The target is a DinB family protein from Alteromonadaceae.

Target sequence: MFNNVIALEGQLETVQQAKDFLLGLSAENYQVVIKPHFASSAGAHMRHILDHYLALKDGLTPGFINYNKRNRYSNVESCPQTALLQWQEVEKWLIEVSLLDADTPLIVVCEASVNKTQNTQTKSTLARELVFVSSHAVHHFSLLAVINSLLGNKDEINFGIAPSTATYVRQQA

Starting binder sequence: NQAKLKREIKKILALIRKAQRMLRKAEAGGSPEDKKAAEELRKIIIELLRRMIKVLEQKFEEEIRAAQ

Here is the predicted structure of the unmutated complex.
């Protein structure tokens, strides 16, 4: 059943949180690594999140997903505009897949052993993997909020985020 | 603006959900009327999807414009 298993509205809200973060952050601050608290920039976190969505998208047709696959040649990590474009593509893709059978079978492949050619396989569904990638994104958003707070000791960053409608609504809930 | 486009997306999604519920009912039936209704509902759902994608593209353009 289309609307019983895939919670598209929640998926789109997750996308909007990412867009709002990117629209309120300078390209310089996107690339900053705040040591010793963090090993990675906001851009690295965004690339990691987007790689998960891409892995699910690419795995849909063959029915096999490898979340350890990385897009190492993307400008997503260094360029917030590139990340915004990818989030727009994710948003359109989420609408498209929400019309598919939520129970569409998928296999998650883990390449766990280096000394044996054994791939660990876990059975899953489209709906379950959509929940996983969005929950994974929200977990990283809590880290991005901390990074933004540390950078937001500078007024311009806080000003660019504060009037966002999505942020205001969340704070009032 | 962006708020209007968000409301339009939610409205189109609700229409798609309703059309899908009706399609499932028609597909469960076996009458010629049920088969005809199912075909029409599939066409409606495809058109609603096309509209939603267009609204999403407009929303993206507004998001970019507002950031300039």
């Amino acid at each position: 059943m289309f609307n019983n298993v895939i919670a598209l509205e929640g998926q789109l809200e997750t996308v909007q949180q990412a867009k709002d973060f990117l629209l309120g952050l300078s390209a310089e601050n996107y690339q900053v690594v705040i040591k010793p608290h963090f090993a990675s920039s906001a851009g690295a976190h965004m690339r990691h999140i987007l790689d998960h969505y891409l892995a699910l998208k690419d795995g849909l047709t063959p029915g096999f997903i490898n979340y350890n696959k990385r897009n190492r040649y993307s400008n997503v990590e260094s360029c917030p505009q590139t990340a915004l474009l990818q989030w727009q593509e994710v948003e359109k893709w989420l609408i498209e897949v929400s019309l598919l059978d939520a129970d569409t079978p998928l296999i998650v492949v883990c390449e766990a052993s280096v000394n044996k050619t054994q791939n660990t396989q876990t059975k899953s569904t489209l709906a379950r993997e959509l929940v996983f990638v969005s929950s994974h994104a929200v977990h990283h958003f809590s880290l991005l909020a901390v990074i933004n707070s540390l950078l937001g000791n500078k007024d311009e960053i806080n000003f660019g985020i504060a009037p966002s409608t999505a942020t205001y609504v969340r704070q009032q809930a | 603006n962006q708020a209007k486009l968000k409301r339009e997306i939610k409205k189109i999604l609700a229409l798609i959900r309703k059309a899908q519920r009706m399609l499932r009912k028609a597909e469960a039936g076996g009458s010629p009327e049920d088969k005809k209704a199912a075909e029409e509902l599939r066409k409606i759902i495809i058109e609603l999807l096309r509209r939603m994608i267009k609204v999403l593209e407009q929303k993206f353009e507004e998001e970019i414009r507002a950031a300039q």

All structures and outcomes below are computed, not measured, and come from assessing the interface in predicted complexes.

L13A, in the binder's first helix, is predicted to be harmful relative to the starting design. Alanine removes most of a hydrophobic side chain, but neither design docks reliably on the target, so contacts cannot explain the result.

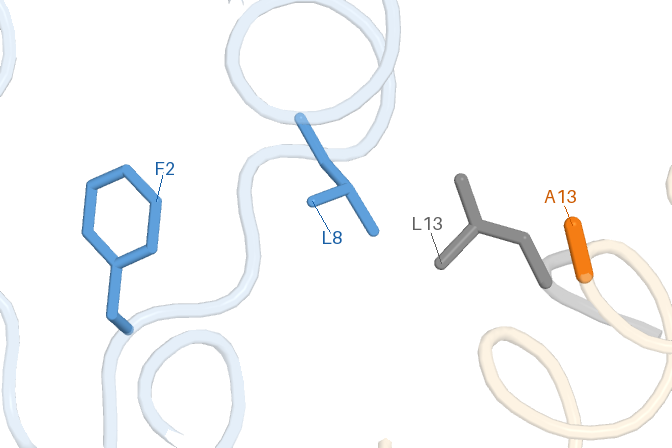
L13A near target F2 and L8, with the old side chain in gray, the new one in orange and target residues in blue. The close-ups each come from a single predicted structure, whose polar contacts are dashed; only those that persist from model to model count as bonds in the text.

L49E, in the binder's second helix, is also predicted to be harmful. A negative charge replaces a nonpolar group, but the binder's placement remains uncertain and the cause is unclear.

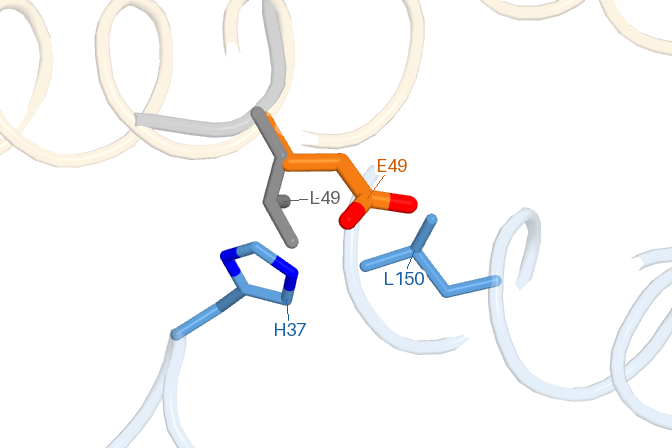
L49E near target H37 and L150, with the old binder laid onto the new pose.

Farther along that helix, E63N is predicted to be harmful. The shorter, neutral side chain again leaves no dependable binding mode to interpret, and the starting design remains the best design so far.

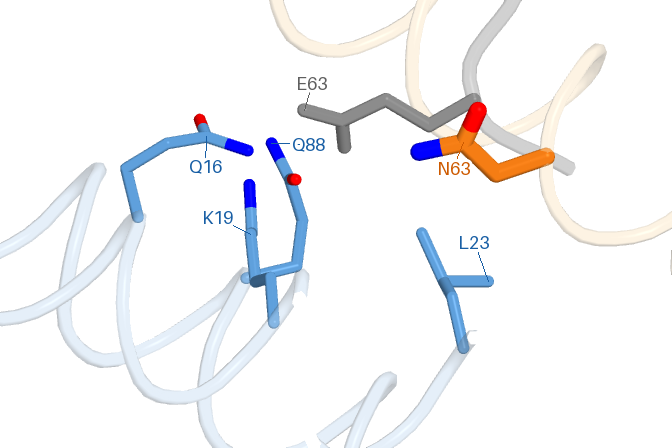
E63N with target Q16, K19, L23 and Q88.

L56V, also in the second helix, is predicted to be very helpful and is carried forward. The binder now takes a well-defined position, with its V56 resting against target E91 and I95. The smaller valine may let the binder and target helices meet where leucine did not fit.

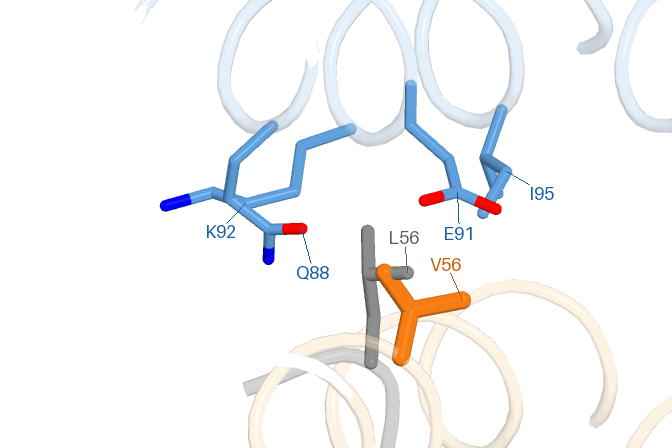
L56V with target Q88, E91, K92 and I95.

The second-helix pair I53W and K59L is predicted to be very harmful compared with the L56V design. Binder I53 had lain against target I95, while binder K59 hydrogen-bonded to target Q16, close to the like charge of target K19. The variant no longer docks reliably. Tryptophan's bulk, the lost hydrogen bond or both could be responsible.

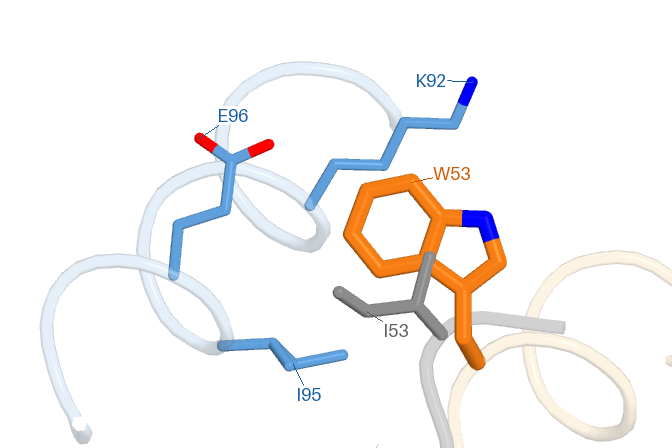
I53W with target K92, I95 and E96.

L49P is predicted to be harmless, but brings no gain and is not kept. Leucine touched target I95 and L99, whereas proline reaches only L99. A new contact between binder I53 and target E96 may compensate, although proline usually strains a helix.

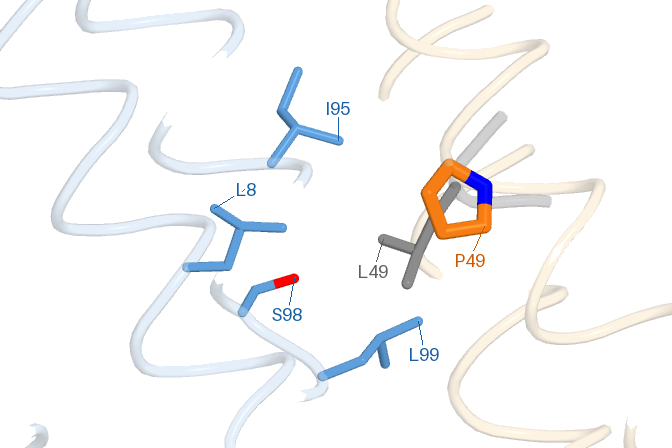
L49P with target L8, I95, S98 and L99.

In the first helix, Q20K is predicted to be neutral and is set aside. The side chain trades packing against target F2 and V5 for a hydrogen bond to the backbone of target S98. Binder I16 and L23 also leave target V5 and F2, and binder E63 loses its salt bridge to target K19 and approaches the like-charged target D20. These changes appear to balance out.

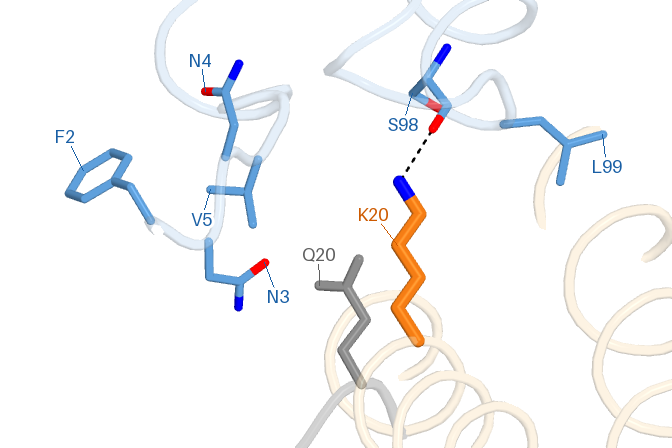
Q20K with target F2, V5, S98 and their neighbors.

Together, R17L in the first helix and M52L in the second are predicted to be helpful, and both are kept. Binder R17 grazed target V5 and E9, and its replacement grazes only V5, while binder position 52 stays against target I95. Binder L13 gains contact with target L12, binder F60 meets target K19, and binder Q20 hydrogen-bonds to the target S98 backbone. Binder I16, L23 and E63 lose their respective contacts with target V5, F2 and K19. The benefit may reflect better seating of both helices, but cannot be assigned to either mutation alone.

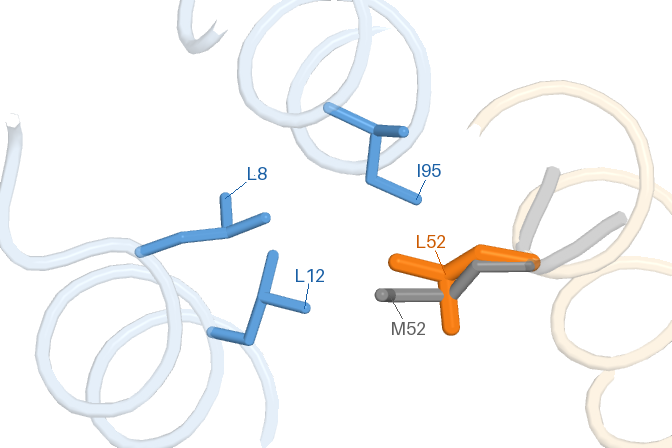
M52L with target L8, L12 and I95.

L49V is predicted to be helpful, and joins L56V, R17L and M52L in the best design so far. Valine preserves leucine's contacts with target I95 and L99, while binder I53 gains target E96. Proline allowed the same gain but gave up target I95, which suggests that the site favors a compact side chain able to touch both hydrophobic residues.

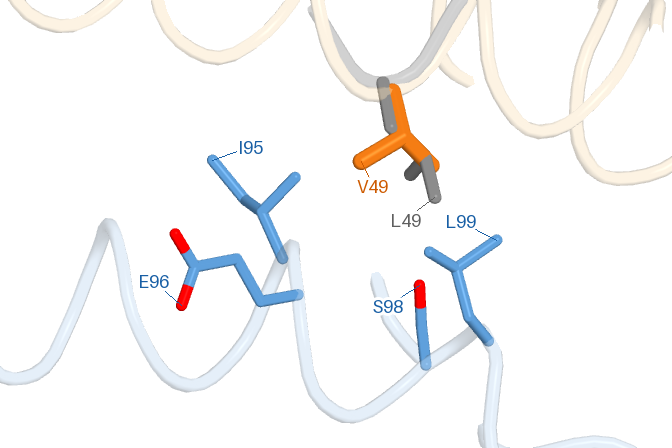
L49V with target I95, E96, S98 and L99.

The first-helix mutation R24K is predicted to be harmless. Lysine keeps arginine's contact with target V5 and adds a salt bridge to target D101, while binder I46 parts from target L99. Surface ion pairs often add little because water competes for them, which may apply here. Arginine is retained.

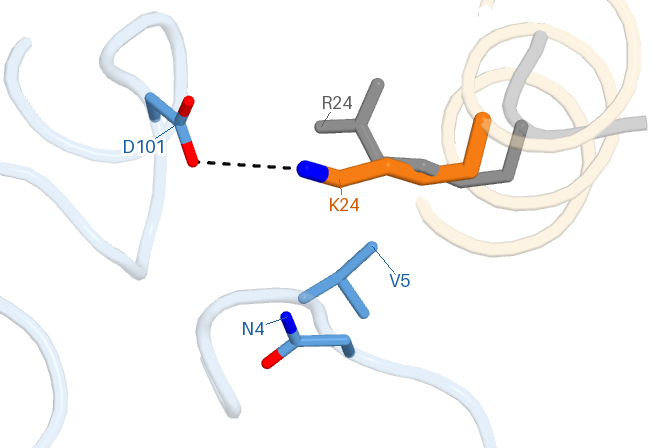
R24K with target N4, V5 and D101.

K59G is predicted to be harmful. Glycine loses lysine's hydrogen bond to target Q16 and makes no lasting contact of its own, and binder I46 again leaves target L99. Both the missing bond and glycine's poor fit in helices are plausible causes.

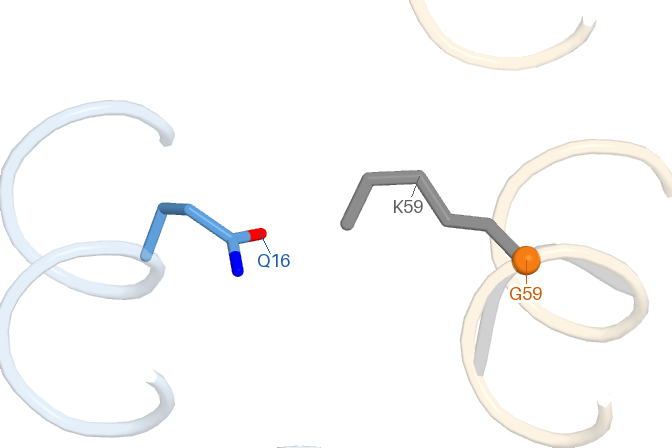
K59G with target Q16.

In the second helix, F60N is predicted to be neutral and is not adopted. The phenylalanine ring lay across target K19, L84, L85 and Q88. Asparagine gives up the leucines but hydrogen-bonds to target K19 and E91 and, through a backbone bond, to Q88. Binder E63 adds a salt bridge to target K19 and a hydrogen bond to target Q88. This polar network seems to offset the lost packing, including some at binder I46 and I53.

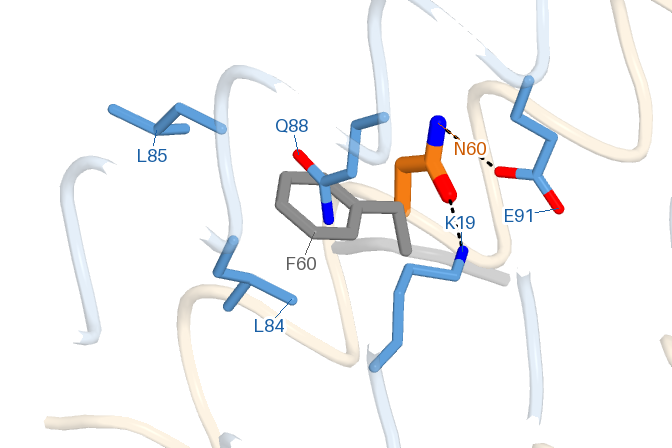
F60N with target K19, L84, L85, Q88 and E91.

L52F is predicted to be very harmful. The ring keeps leucine's contact with target I95 and also reaches target L12, but the binder shifts and its L13 loses that same target leucine. The larger side chain probably crowds the space between the helices.

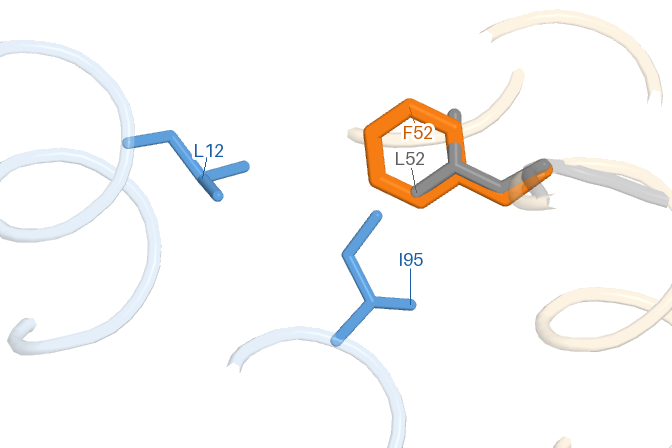
L52F near target L12 and I95, with the old binder laid onto the new pose.

The variant combining L13R and F60S is likewise predicted to be very harmful. At binder position 13, arginine forms a salt bridge with target E9 but abandons target L8 and L12. At position 60, serine holds only target Q88. The binder shifts, losing the contacts of its Q20 with target S98 and its I53 with target K92, and its E63 moves from target Q16 to K19 and Q88. Lost hydrophobic packing is a likely cause, though the two mutations cannot be separated.

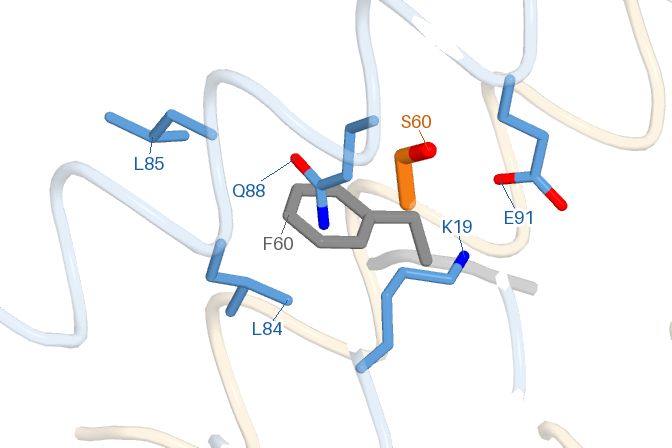
F60S with target K19, L84, L85, Q88 and E91.

V56I with E63D is predicted to be harmful. Isoleucine touches target E91 and I95 just as valine did. The shorter aspartate loses the hydrogen bond to target Q16 and only brushes target Q16 and L23, and binder I46 leaves target L99. Extra bulk at binder position 56 or reduced reach at 63 could each contribute.

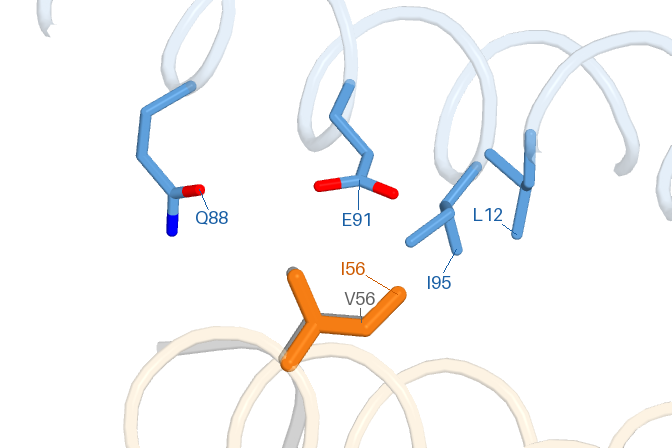
V56I with target L12, Q88, E91 and I95.

R21Y, in the first helix, is predicted to be harmless, without earning a place in the design. Arginine only skimmed target N3, and tyrosine finds no stable partner, as expected of a peripheral position. Binder I46 loses target L99 at no evident cost.

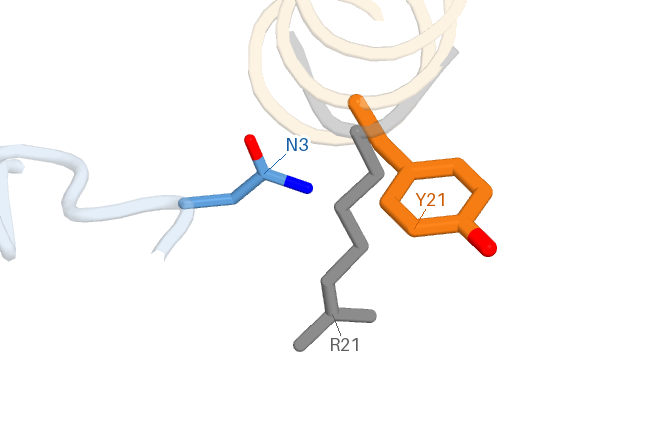
R21Y with target N3.

The second-helix mutation E57D is predicted to be neutral, so glutamate stays. Aspartate preserves both the packing and the salt bridge with target K92, and adds a hydrogen bond to target Q88. Either acidic side chain appears able to pair with this lysine.

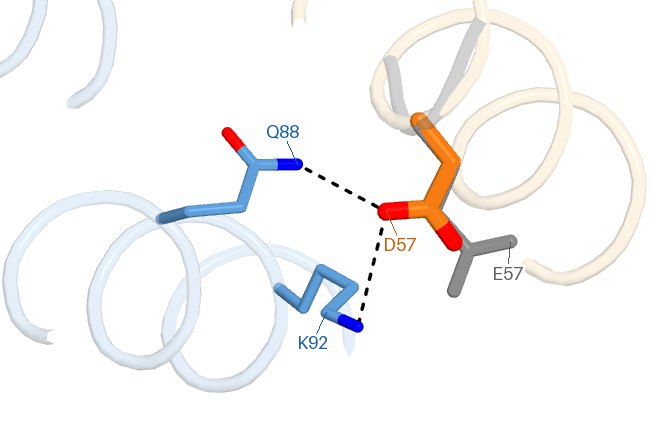
E57D with target Q88 and K92.

F60T is predicted to be harmful. Threonine touches target K19 and Q88 and hydrogen-bonds to K19, but loses target L84 and L85. Binder E63 gains a salt bridge to target K19, while binder E57 loses its own to target K92 and binder I46 leaves target L99. Unlike asparagine, threonine seems to recover too little through polar contacts to replace the ring.

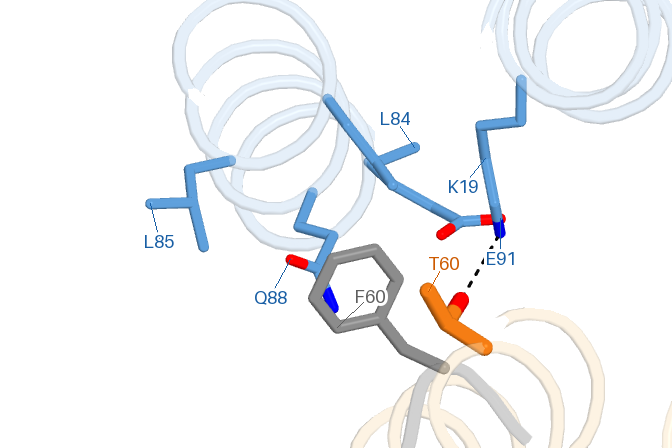
F60T with target K19, L84, L85, Q88 and E91.

The best design overall carries R17L, L49V, M52L and L56V. Together these mutations are predicted to be very helpful relative to the start, and the interface is modelled with confidence.

Final binder sequence: NQAKLKREIKKILALILKAQRMLRKAEAGGSPEDKKAAEELRKIIIELVRRLIKVVEQKFEEEIRAAQ

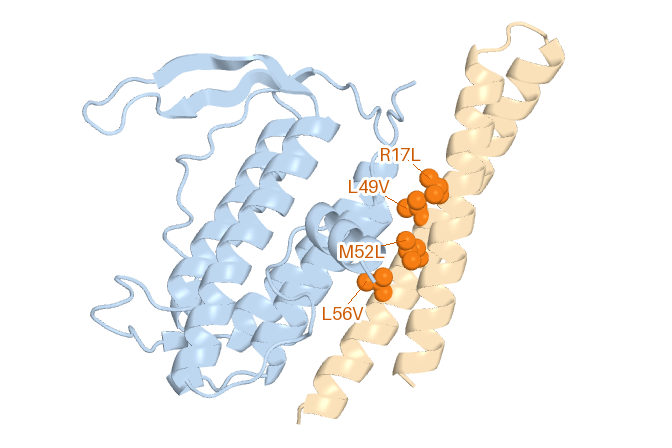
The final complex, with the target in pale blue, the binder in pale orange and side chains that differ from the start as orange spheres.

For this target, the predictions favor a binder whose second helix lays modest aliphatic side chains around target I95: valine at binder positions 49 and 56, leucine at 52 and isoleucine at 53. On the first helix, binder L13 covers target L8 and L12, and binder Q20 bonds to the target S98 backbone. Binder position 60 suits a phenylalanine spanning target K19, L84, L85 and Q88, although a well-bonded asparagine does about as well. Around this core, the favored design pairs an acid at binder position 57 with target K92 and uses the long polar binder residues K59 and E63 to reach target Q16. Binder positions 20, 21 and 24 tolerate the changes tried.

The predictions disfavor extra bulk in the core, most clearly phenylalanine at binder position 52 and leucine at 56, and possibly tryptophan at 53. They also argue against alanine at 13, glutamate at 49, glycine at 59, threonine at 60 and a shorter side chain at 63. An added salt bridge or hydrogen bond at the rim brings little predicted gain compared with a close hydrophobic fit.